The target is a bacterial manganese transport regulator.

Target sequence: METTPATETTPAIQDYLGAIYDLAGSDKPVIGARLARYMHLSAPSIAEALRRMRKDGYVRVEGRKEIRLTSKGLDIAETMARRHRLLERWLTDVLGLDWARAHDEAHRLEHALSPVVEERLAKMLGMPSTCPHGNPIPGMPAPEAHHPIPLSQAVSGQTLVVDRITEEAEADRQLLRFLWESGIRPGVRLTVREVAPYAGTISVQIEGRTITMGLAASHKIWVYDPQEPEPKTRDRRTRAAKARH

Starting nanobody, numbered sequentially along the chain: QVQLQESGGGLVQAGGSLRLSCAASGRTSSIYLMGWFRQAPGKEREFVATVDLDDDIIVYADFVKGRFTLSRDNAKNMVYLQMNSLKPEDTAVYYCGAAESALAMTDAANYDYWGQGTQVTVSS

A model of the two together, with the target as the first chain:
């Protein structure tokens, strides 16, 4: 039996494919400008990488600008996302690193992680459904479905549970560190104290502590009402299906 | 790393309008916020309006009261401030600012890059 090894690509190409996969997990289309911002790279660097990935059959561009992963590209991207998110889970839950450090260390390690170590890591962690930021881990059991909204859209007095942190928040290192230090993590219960649109802020209470953040930051934190009936899970499947093509 | 260039300031009579422009160049993929602050002589830099470049969340200072509109051109890394119904108290140097984090939208200390400013003068 012959397999196509995932390691035949360079770490740089693996990084691009992983980033495209991450961004395709949202409702927004993946375009070059969005990829450049997420990866903190120049537009020319992105254009060059896209040209090479198209030529090598990892991506296609639909219409004038939407980037889609091919089946070949998706196989690599899912492997890299799975390894990254498993490593982040281990680095935070077991080794106690904050999110920013765990992200950086996972990035160093993911390119070298072998299939046998990856499998053992997943088992040791109990086959986790989500990364520390609440994003699904490819190839793991599906997470429980919720009906999340951005925290920026919550109303004063609501008690809500953190569902996930957006991909854009993960790229904002200052924000990521703030969320970690404030205790804003998936599963945490918060109560909305004040929404101040003219001041551009929202204040929440977690375990008696009041935390104030900008509305833009709060838009990148998704929350759900634990008293609300569970919605269907099709949104996550739809985003993953869009990434394949 | 990021450079900001303002334009569009000038002298205008009360009730008039001006449109300010800010062009960002350099490593623009590293910024999350672009916005406008202003500084009158002898005063601290004051927040006017800003936008989150990922999700287009716009915040205006309370004193704006619908008189100013912030917009942008995603393709060109440009933000614009349309200022209508100008008052003499709007007289200030207007600065374009950009921030590498979306954490605090209205706090000048969060902004990492600044333009040289453009003078807006509103006569009575």
């Amino acid at each position: 039996m012959e397999t196509t090894p995932a390691t035949e690509t360079t770490p740089a190409i693996q990084d691009y494919l992983g980033a495209i996969y991450d961004l395709a997990g949202s409702d927004k289309p993946v375009i070059g400008a969005r990829l450049a911002r997420y990866m903190h790279l120049s537009a020319p660097s992105i254009a060059e990488a896209l040209r090479r990935m198209r030529k090598d059959g990892y991506v296609r561009v639909e219409g004038r600008k939407e980037i889609r992963l091919t089946s070949k590209g998706l196989d690599i991207a899912e492997t890299m996302a799975r390894r990254h998110r498993l490593l982040e889970r281990w680095l935070t839950d077991v080794l106690g690193l904050d999110w920013a450090r765990a992200h950086d260390e996972a990035h160093r390690l993911e390119h070298a992680l072998s299939p046998v170590v990856e499998e053992r890591l997943a088992k040791m962690l109990g086959m986790p459904s989500t990364c520390p930021h609440g994003n699904p881990i490819p190839g793991m059991p599906a997470p429980e479905a919720h009906h999340p909204i951005p925290l920026s859209q919550a109303v004063s007095g609501q008690t809500l549970v953190v569902d996930r942190i957006t991909e854009e928040a993960e790229a904002d290192r200052q924000l990521l560190r703030f969320l970690w230090e404030s205790g804003i993590r998936p599963g945490v219960r918060l109560t909305v104290r004040e929404v101040a649109p003219y001041a551009g802020t929202i204040s929440v209470q977690i375990e008696g502590r009041t935390i104030t953040m900008g509305l833009a930051a709060s838009h990148k934190i998704w929350v759900y009402d634990p008293q609300e009936p569970e919605p269907k899970t099709r949104d996550r499947r739809t985003r993953a299906a869009k990434a394949r093509h | 790393q990021v450079q900001l260039q303002e334009s569009g300031g000038g002298l205008v009579q009360a009730g008039g309008s001006l449109r300010l422009s800010c062009a960002a160049s350099g490593r623009t993929s590293s910024i999350y916020l672009m916005g406008w602050f202003r500084q009158a002589p002898g005063k601290e830099r004051e927040f006017v309006a800003t936008v989150d470049l990922d999700d287009d969340i716009i915040v205006y200072a309370d004193f704006v009261k619908g008189r100013f509109t912030l917009s942008r051109d995603n393709a060109k890394n440009m933000v614009y401030l349309q200022m209508n119904s100008l008052k003499p108290e709007d007289t200030a140097v207007y600065y374009c600012g950009a921030a590498e984090s979306a954490l605090a939208m209205t706090d000048a200390a969060n902004y990492d890059y600044w333009g040289q400013g453009t003078q807006v003068t509103v006569s009575s």

Every structure and effect described here is a computed prediction, with no laboratory measurement behind it.

The first design makes the replacement T106S in the nanobody's CDR3, where the threonine only grazes target A199. It is predicted to bind much more weakly than the parent sequence, here the starting nanobody. No reliable pose emerges, and so light a contact does not explain why losing a methyl group costs so much.

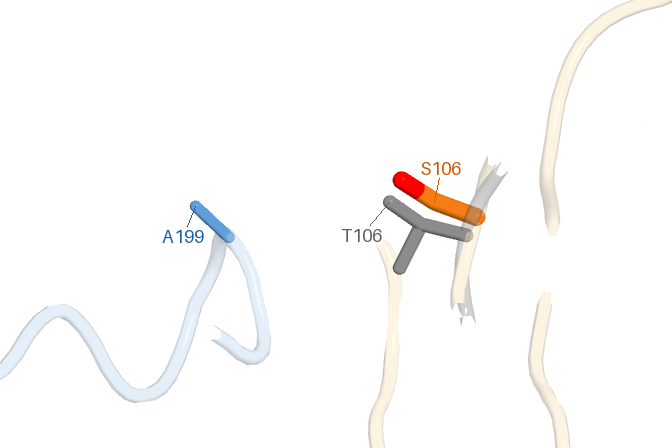
T106S laid onto the parent's pose near target A199, with the old side chain gray, the new one orange and target residues blue. Each close-up shows one of several predicted models, with close polar atoms joined by dashes; the discussion ignores those that don't recur across predictions.

D55F replaces a CDR2 aspartate that forms a salt bridge with target K28 and rests against H219. Predicted binding is far weaker, with no dependable pose. Phenylalanine cannot pair with lysine as a carboxylate does, so this basic patch probably favors an acidic partner.

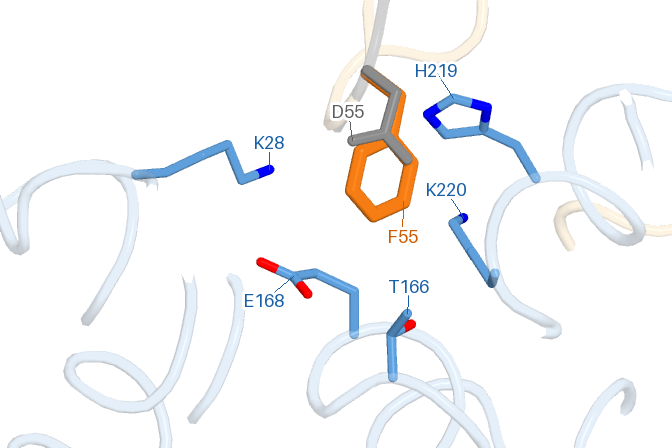
D55F overlaid on the parent's pose, with target K28, E168, H219 and K220.

In CDR3, S101 donates a hydrogen bond to target D172 and lies against Q174. The S101V design is predicted to bind much more weakly and has no convincing placement. Valine removes the hydroxyl and puts a branched hydrocarbon beside two polar residues, a likely mismatch.

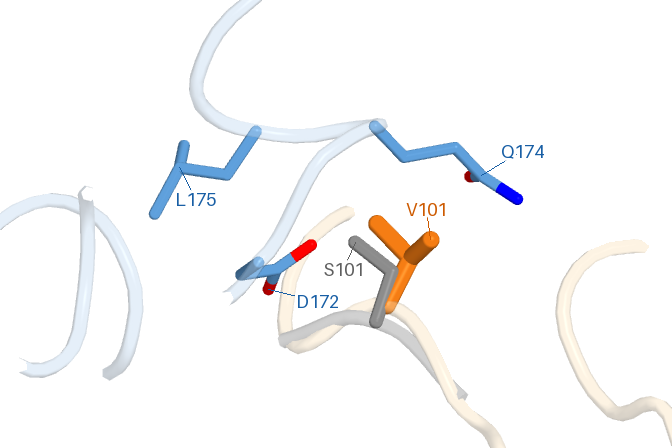
S101V overlaid on the parent's pose, with target D172, Q174 and L175.

S29M/L53Y/M105K changes all three CDRs. S29 touches target H40 and hydrogen-bonds to the L41 backbone, L53 brushes R37, and M105 packs against L215 and A216. The combination is predicted to bind far more weakly, and its pose is uncertain. A charged lysine against nonpolar residues is a plausible cause, though either other replacement could contribute.

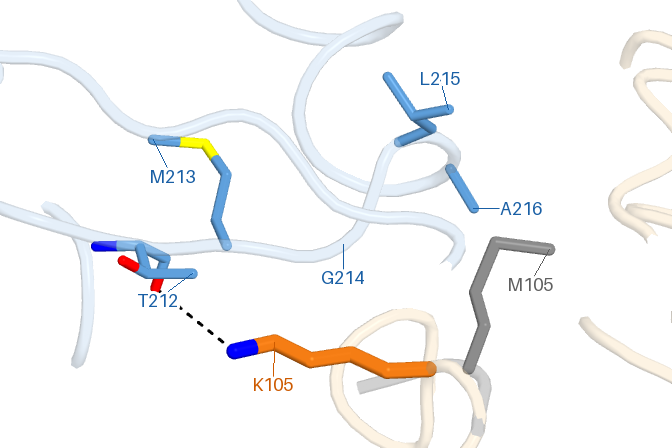
M105K beside target M213, G214, L215 and A216.

A102I enlarges a CDR3 residue whose backbone hydrogen-bonds to target D172. Binding is predicted to be much weaker, with no reliable pose. Isoleucine may be too bulky for the space between D172 and the target helix carrying A216.

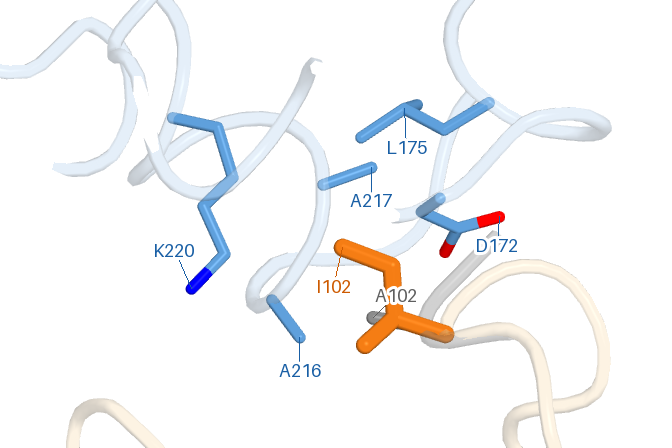
A102I among target D172, L175, A216, A217 and K220.

Y32W/I57V/M105F also spans the three CDRs. Y32 touches target H40 and D172 and hydrogen-bonds to the backbone at A171 and D172, I57 covers A216 and H219, and M105 lies on L215 and A216. This design is predicted to bind much more weakly. W32 contacts R37, E168, A171, D172 and K220 but loses the tyrosine's hydrogen bonds, V57 keeps only H219, and F105 shifts to G200 and G214. Elsewhere, binder D55 trades target K28 for K220, binder D54 comes close to the like-charged E168, and binder L103 loses its backbone hydrogen bond to G214. The larger rings may push the loops out of position, but no single replacement can be blamed.

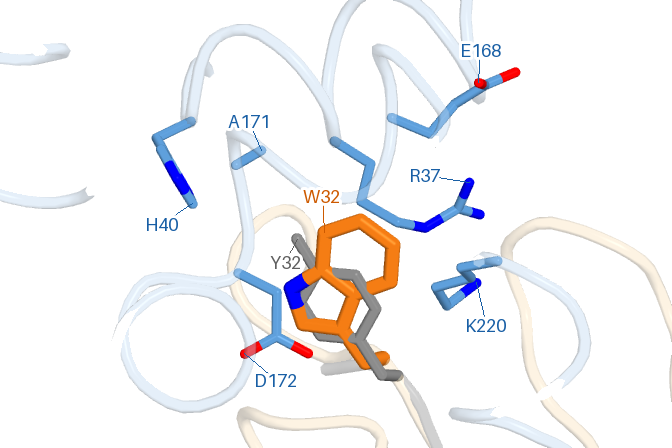
Y32W with target R37, H40, E168, A171, D172 and K220.

A102T replaces the CDR3 alanine whose backbone bonds to target D172. The design is predicted to bind more tightly and becomes the parent sequence. T102 gives up that bond and packs against target A216 and A217, while binder M105 gains contact with G214. CDR1 loosens: S29 loses its bond to target L41, and Y32 loses both H40 and its bond to D172. Threonine probably fills a small space against the helix that isoleucine overfills.

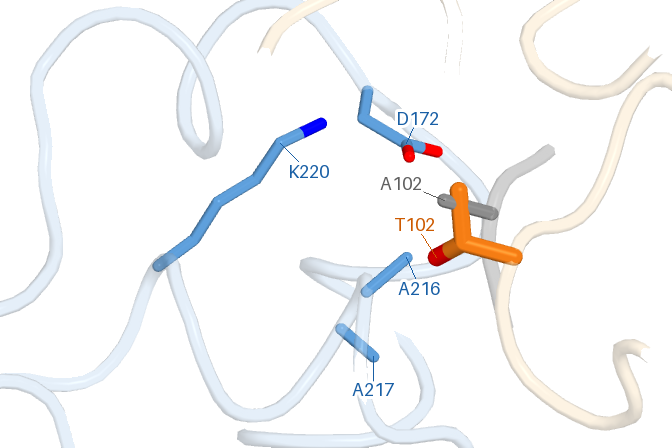
A102T beside target D172, A216, A217 and K220.

A108R alters a CDR3 position with no lasting target contact. The prediction is weaker binding than the new parent sequence. Arginine makes no lasting contact either, so the contacts offer no explanation, although an effect on loop shape or overall charge is possible.

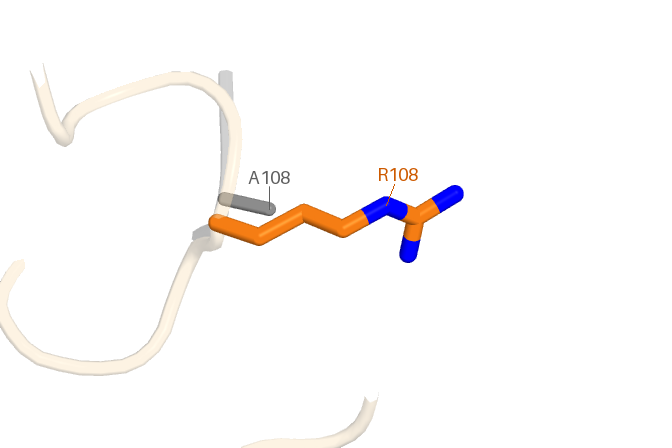
A108R, with no target residue near enough to be drawn.

In Y32S/L53F/L103I, the original Y32 touches target D172 and bonds to the A171 backbone, while L53 lies against R37. L103 packs against target F178 and shares a backbone hydrogen bond with G214. The design is predicted to bind far more weakly and finds no settled pose. Serine lacks tyrosine's reach, phenylalanine adds bulk and isoleucine branches closer to the backbone, any of which could spoil the fit.

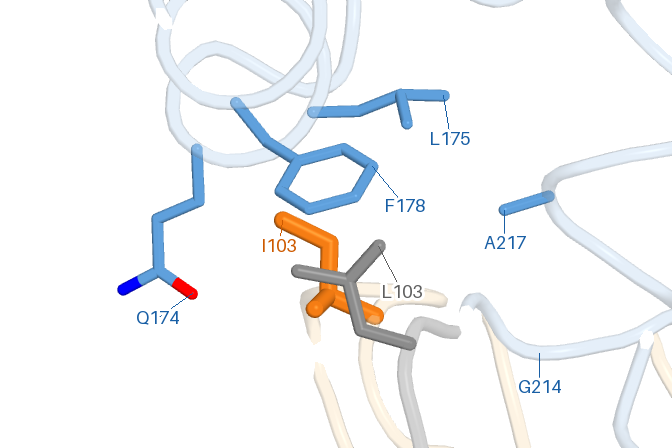
L103I with target Q174, L175, F178, G214 and A217.

L33N/L103V/T106A again changes the leucine that contacts target F178 and G214. In CDR1, L33 only skims A216, while T106 now touches A199 and hydrogen-bonds to its backbone. Predicted binding is again much weaker, without a dependable pose. Valine may fall short of F178 and alanine has no hydroxyl to offer A199, but their effects cannot be separated from that of L33N.

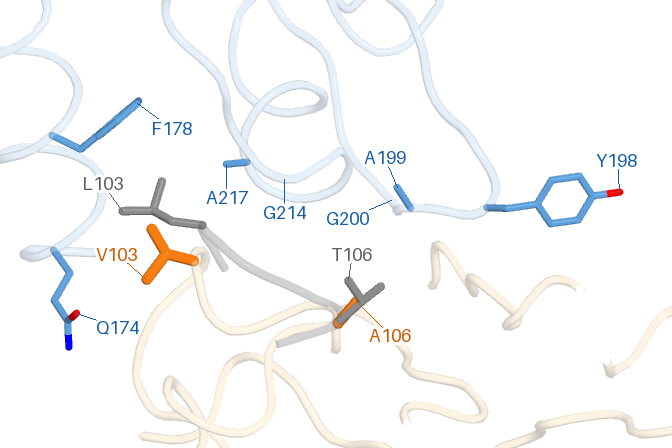
L103V and T106A overlaid on the parent's pose, with target F178, A199, G200 and G214.

L53W/I57L/T102F replaces the residues lying against target R37, against A216 and H219, and against A216 and A217, respectively. It is predicted to bind much more weakly, and no reliable pose is found. A phenylalanine at 102 would exceed the size limit suggested by isoleucine, though the two CDR2 replacements may also matter.

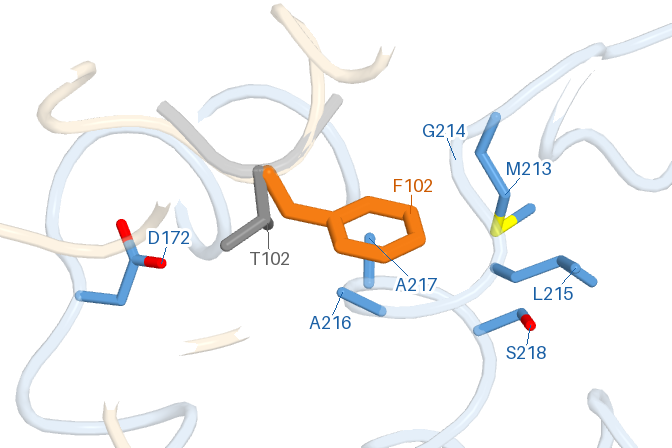
T102F overlaid on the parent's pose, with target D172, G214, A216 and A217.

A104S adds a hydroxyl at a CDR3 position that has no persistent contact with the target. This design is predicted to bind far more weakly. S104 makes no persistent contact either, binder M105 loses target G214, and binder S29 regains its bond to the L41 backbone. These small shifts do not account for so large a drop.

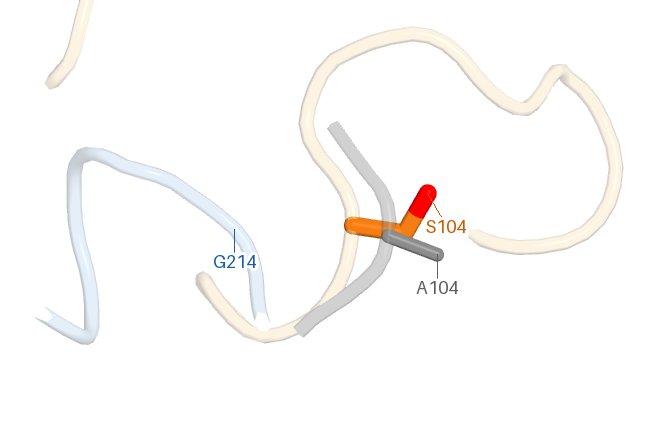
A104S near target G214.

I58T/A104S/T106S combines two replacements already tried with one in CDR2. Neither I58 nor A104 has a lasting target contact, while T106 touches A199 and bonds to its backbone. The design is predicted to bind much more tightly and becomes the parent sequence. T58 stays off the target, S104 grazes G214, and S106 keeps both interactions with A199. Binder I57 gains contact with target L215 and V59 with Y198, while M105 loses G214. The neighbors of position 58 may be settling closer to the target, but I58T is never tested alone. A104S by itself weakens predicted binding, as does T106S in the starting nanobody, so their effects appear to depend on the surrounding sequence.

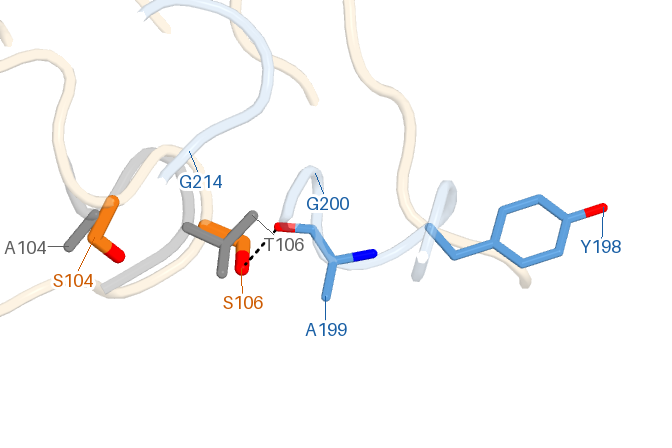
T106S and A104S with target Y198, A199, G200 and G214.

S29L/V59T/S104R changes a CDR1 serine touching target H40, a CDR2 valine lying on Y198 and G200, and the CDR3 serine that grazes G214. It is predicted to bind far more weakly, with no trustworthy pose. Threonine makes a nonpolar contact more polar, and leucine or arginine may crowd sites that hold serine, but the cause is not isolated.

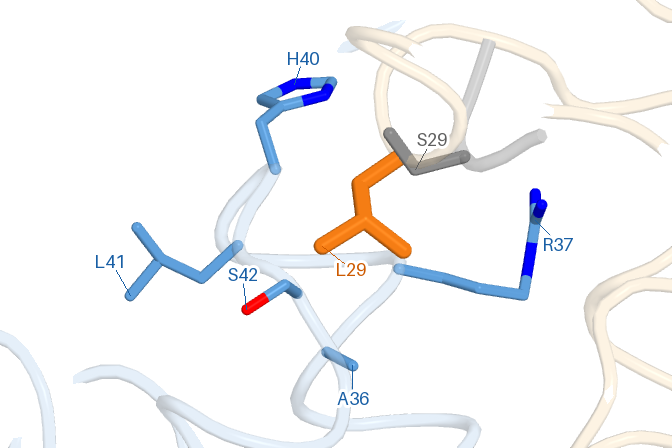
S29L beside target A36, R37, H40, L41 and S42.

The best design overall is I58T/A102T/A104S/T106S. It has a confidently modelled interface and is predicted to bind much more tightly than the starting nanobody.

Final sequence: QVQLQESGGGLVQAGGSLRLSCAASGRTSSIYLMGWFRQAPGKEREFVATVDLDDDITVYADFVKGRFTLSRDNAKNMVYLQMNSLKPEDTAVYYCGAAESTLSMSDAANYDYWGQGTQVTVSS

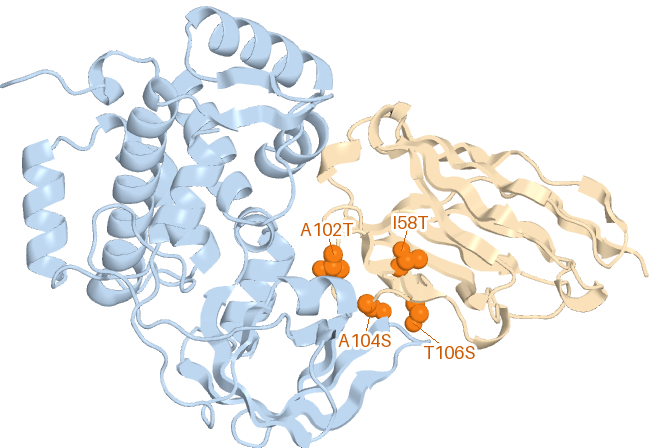
The whole final complex, with the target pale blue, the binder pale orange and side chains that differ from the start as orange spheres.

For this target, the predictions favor acidic binder residues at 54 and 55, where D54 pairs with target R37 and K220, and D55 with K28. They also favor close nonpolar packing: binder I57 and M105 on target L215 and A216, V59 on Y198 and G200, and L103 on F178, with its backbone bonded to G214. Binder Y32 rests on target D172. The preferences at 32, 57, 59, 103 and 105 are tentative, since those positions change only in combinations.

Small hydroxyl-bearing residues suit the rest of the CDR3 contact: serine at 101, threonine at 102 against target A216 and A217, and serine or threonine at 106 by A199, depending on context. The serines at 104 and 106 are favored only as part of the set with T58 and T102. The predictions argue against removing the charge at 55, valine at 101, large side chains at 102 and arginine at 108, and against assuming that a position without target contacts is free to change.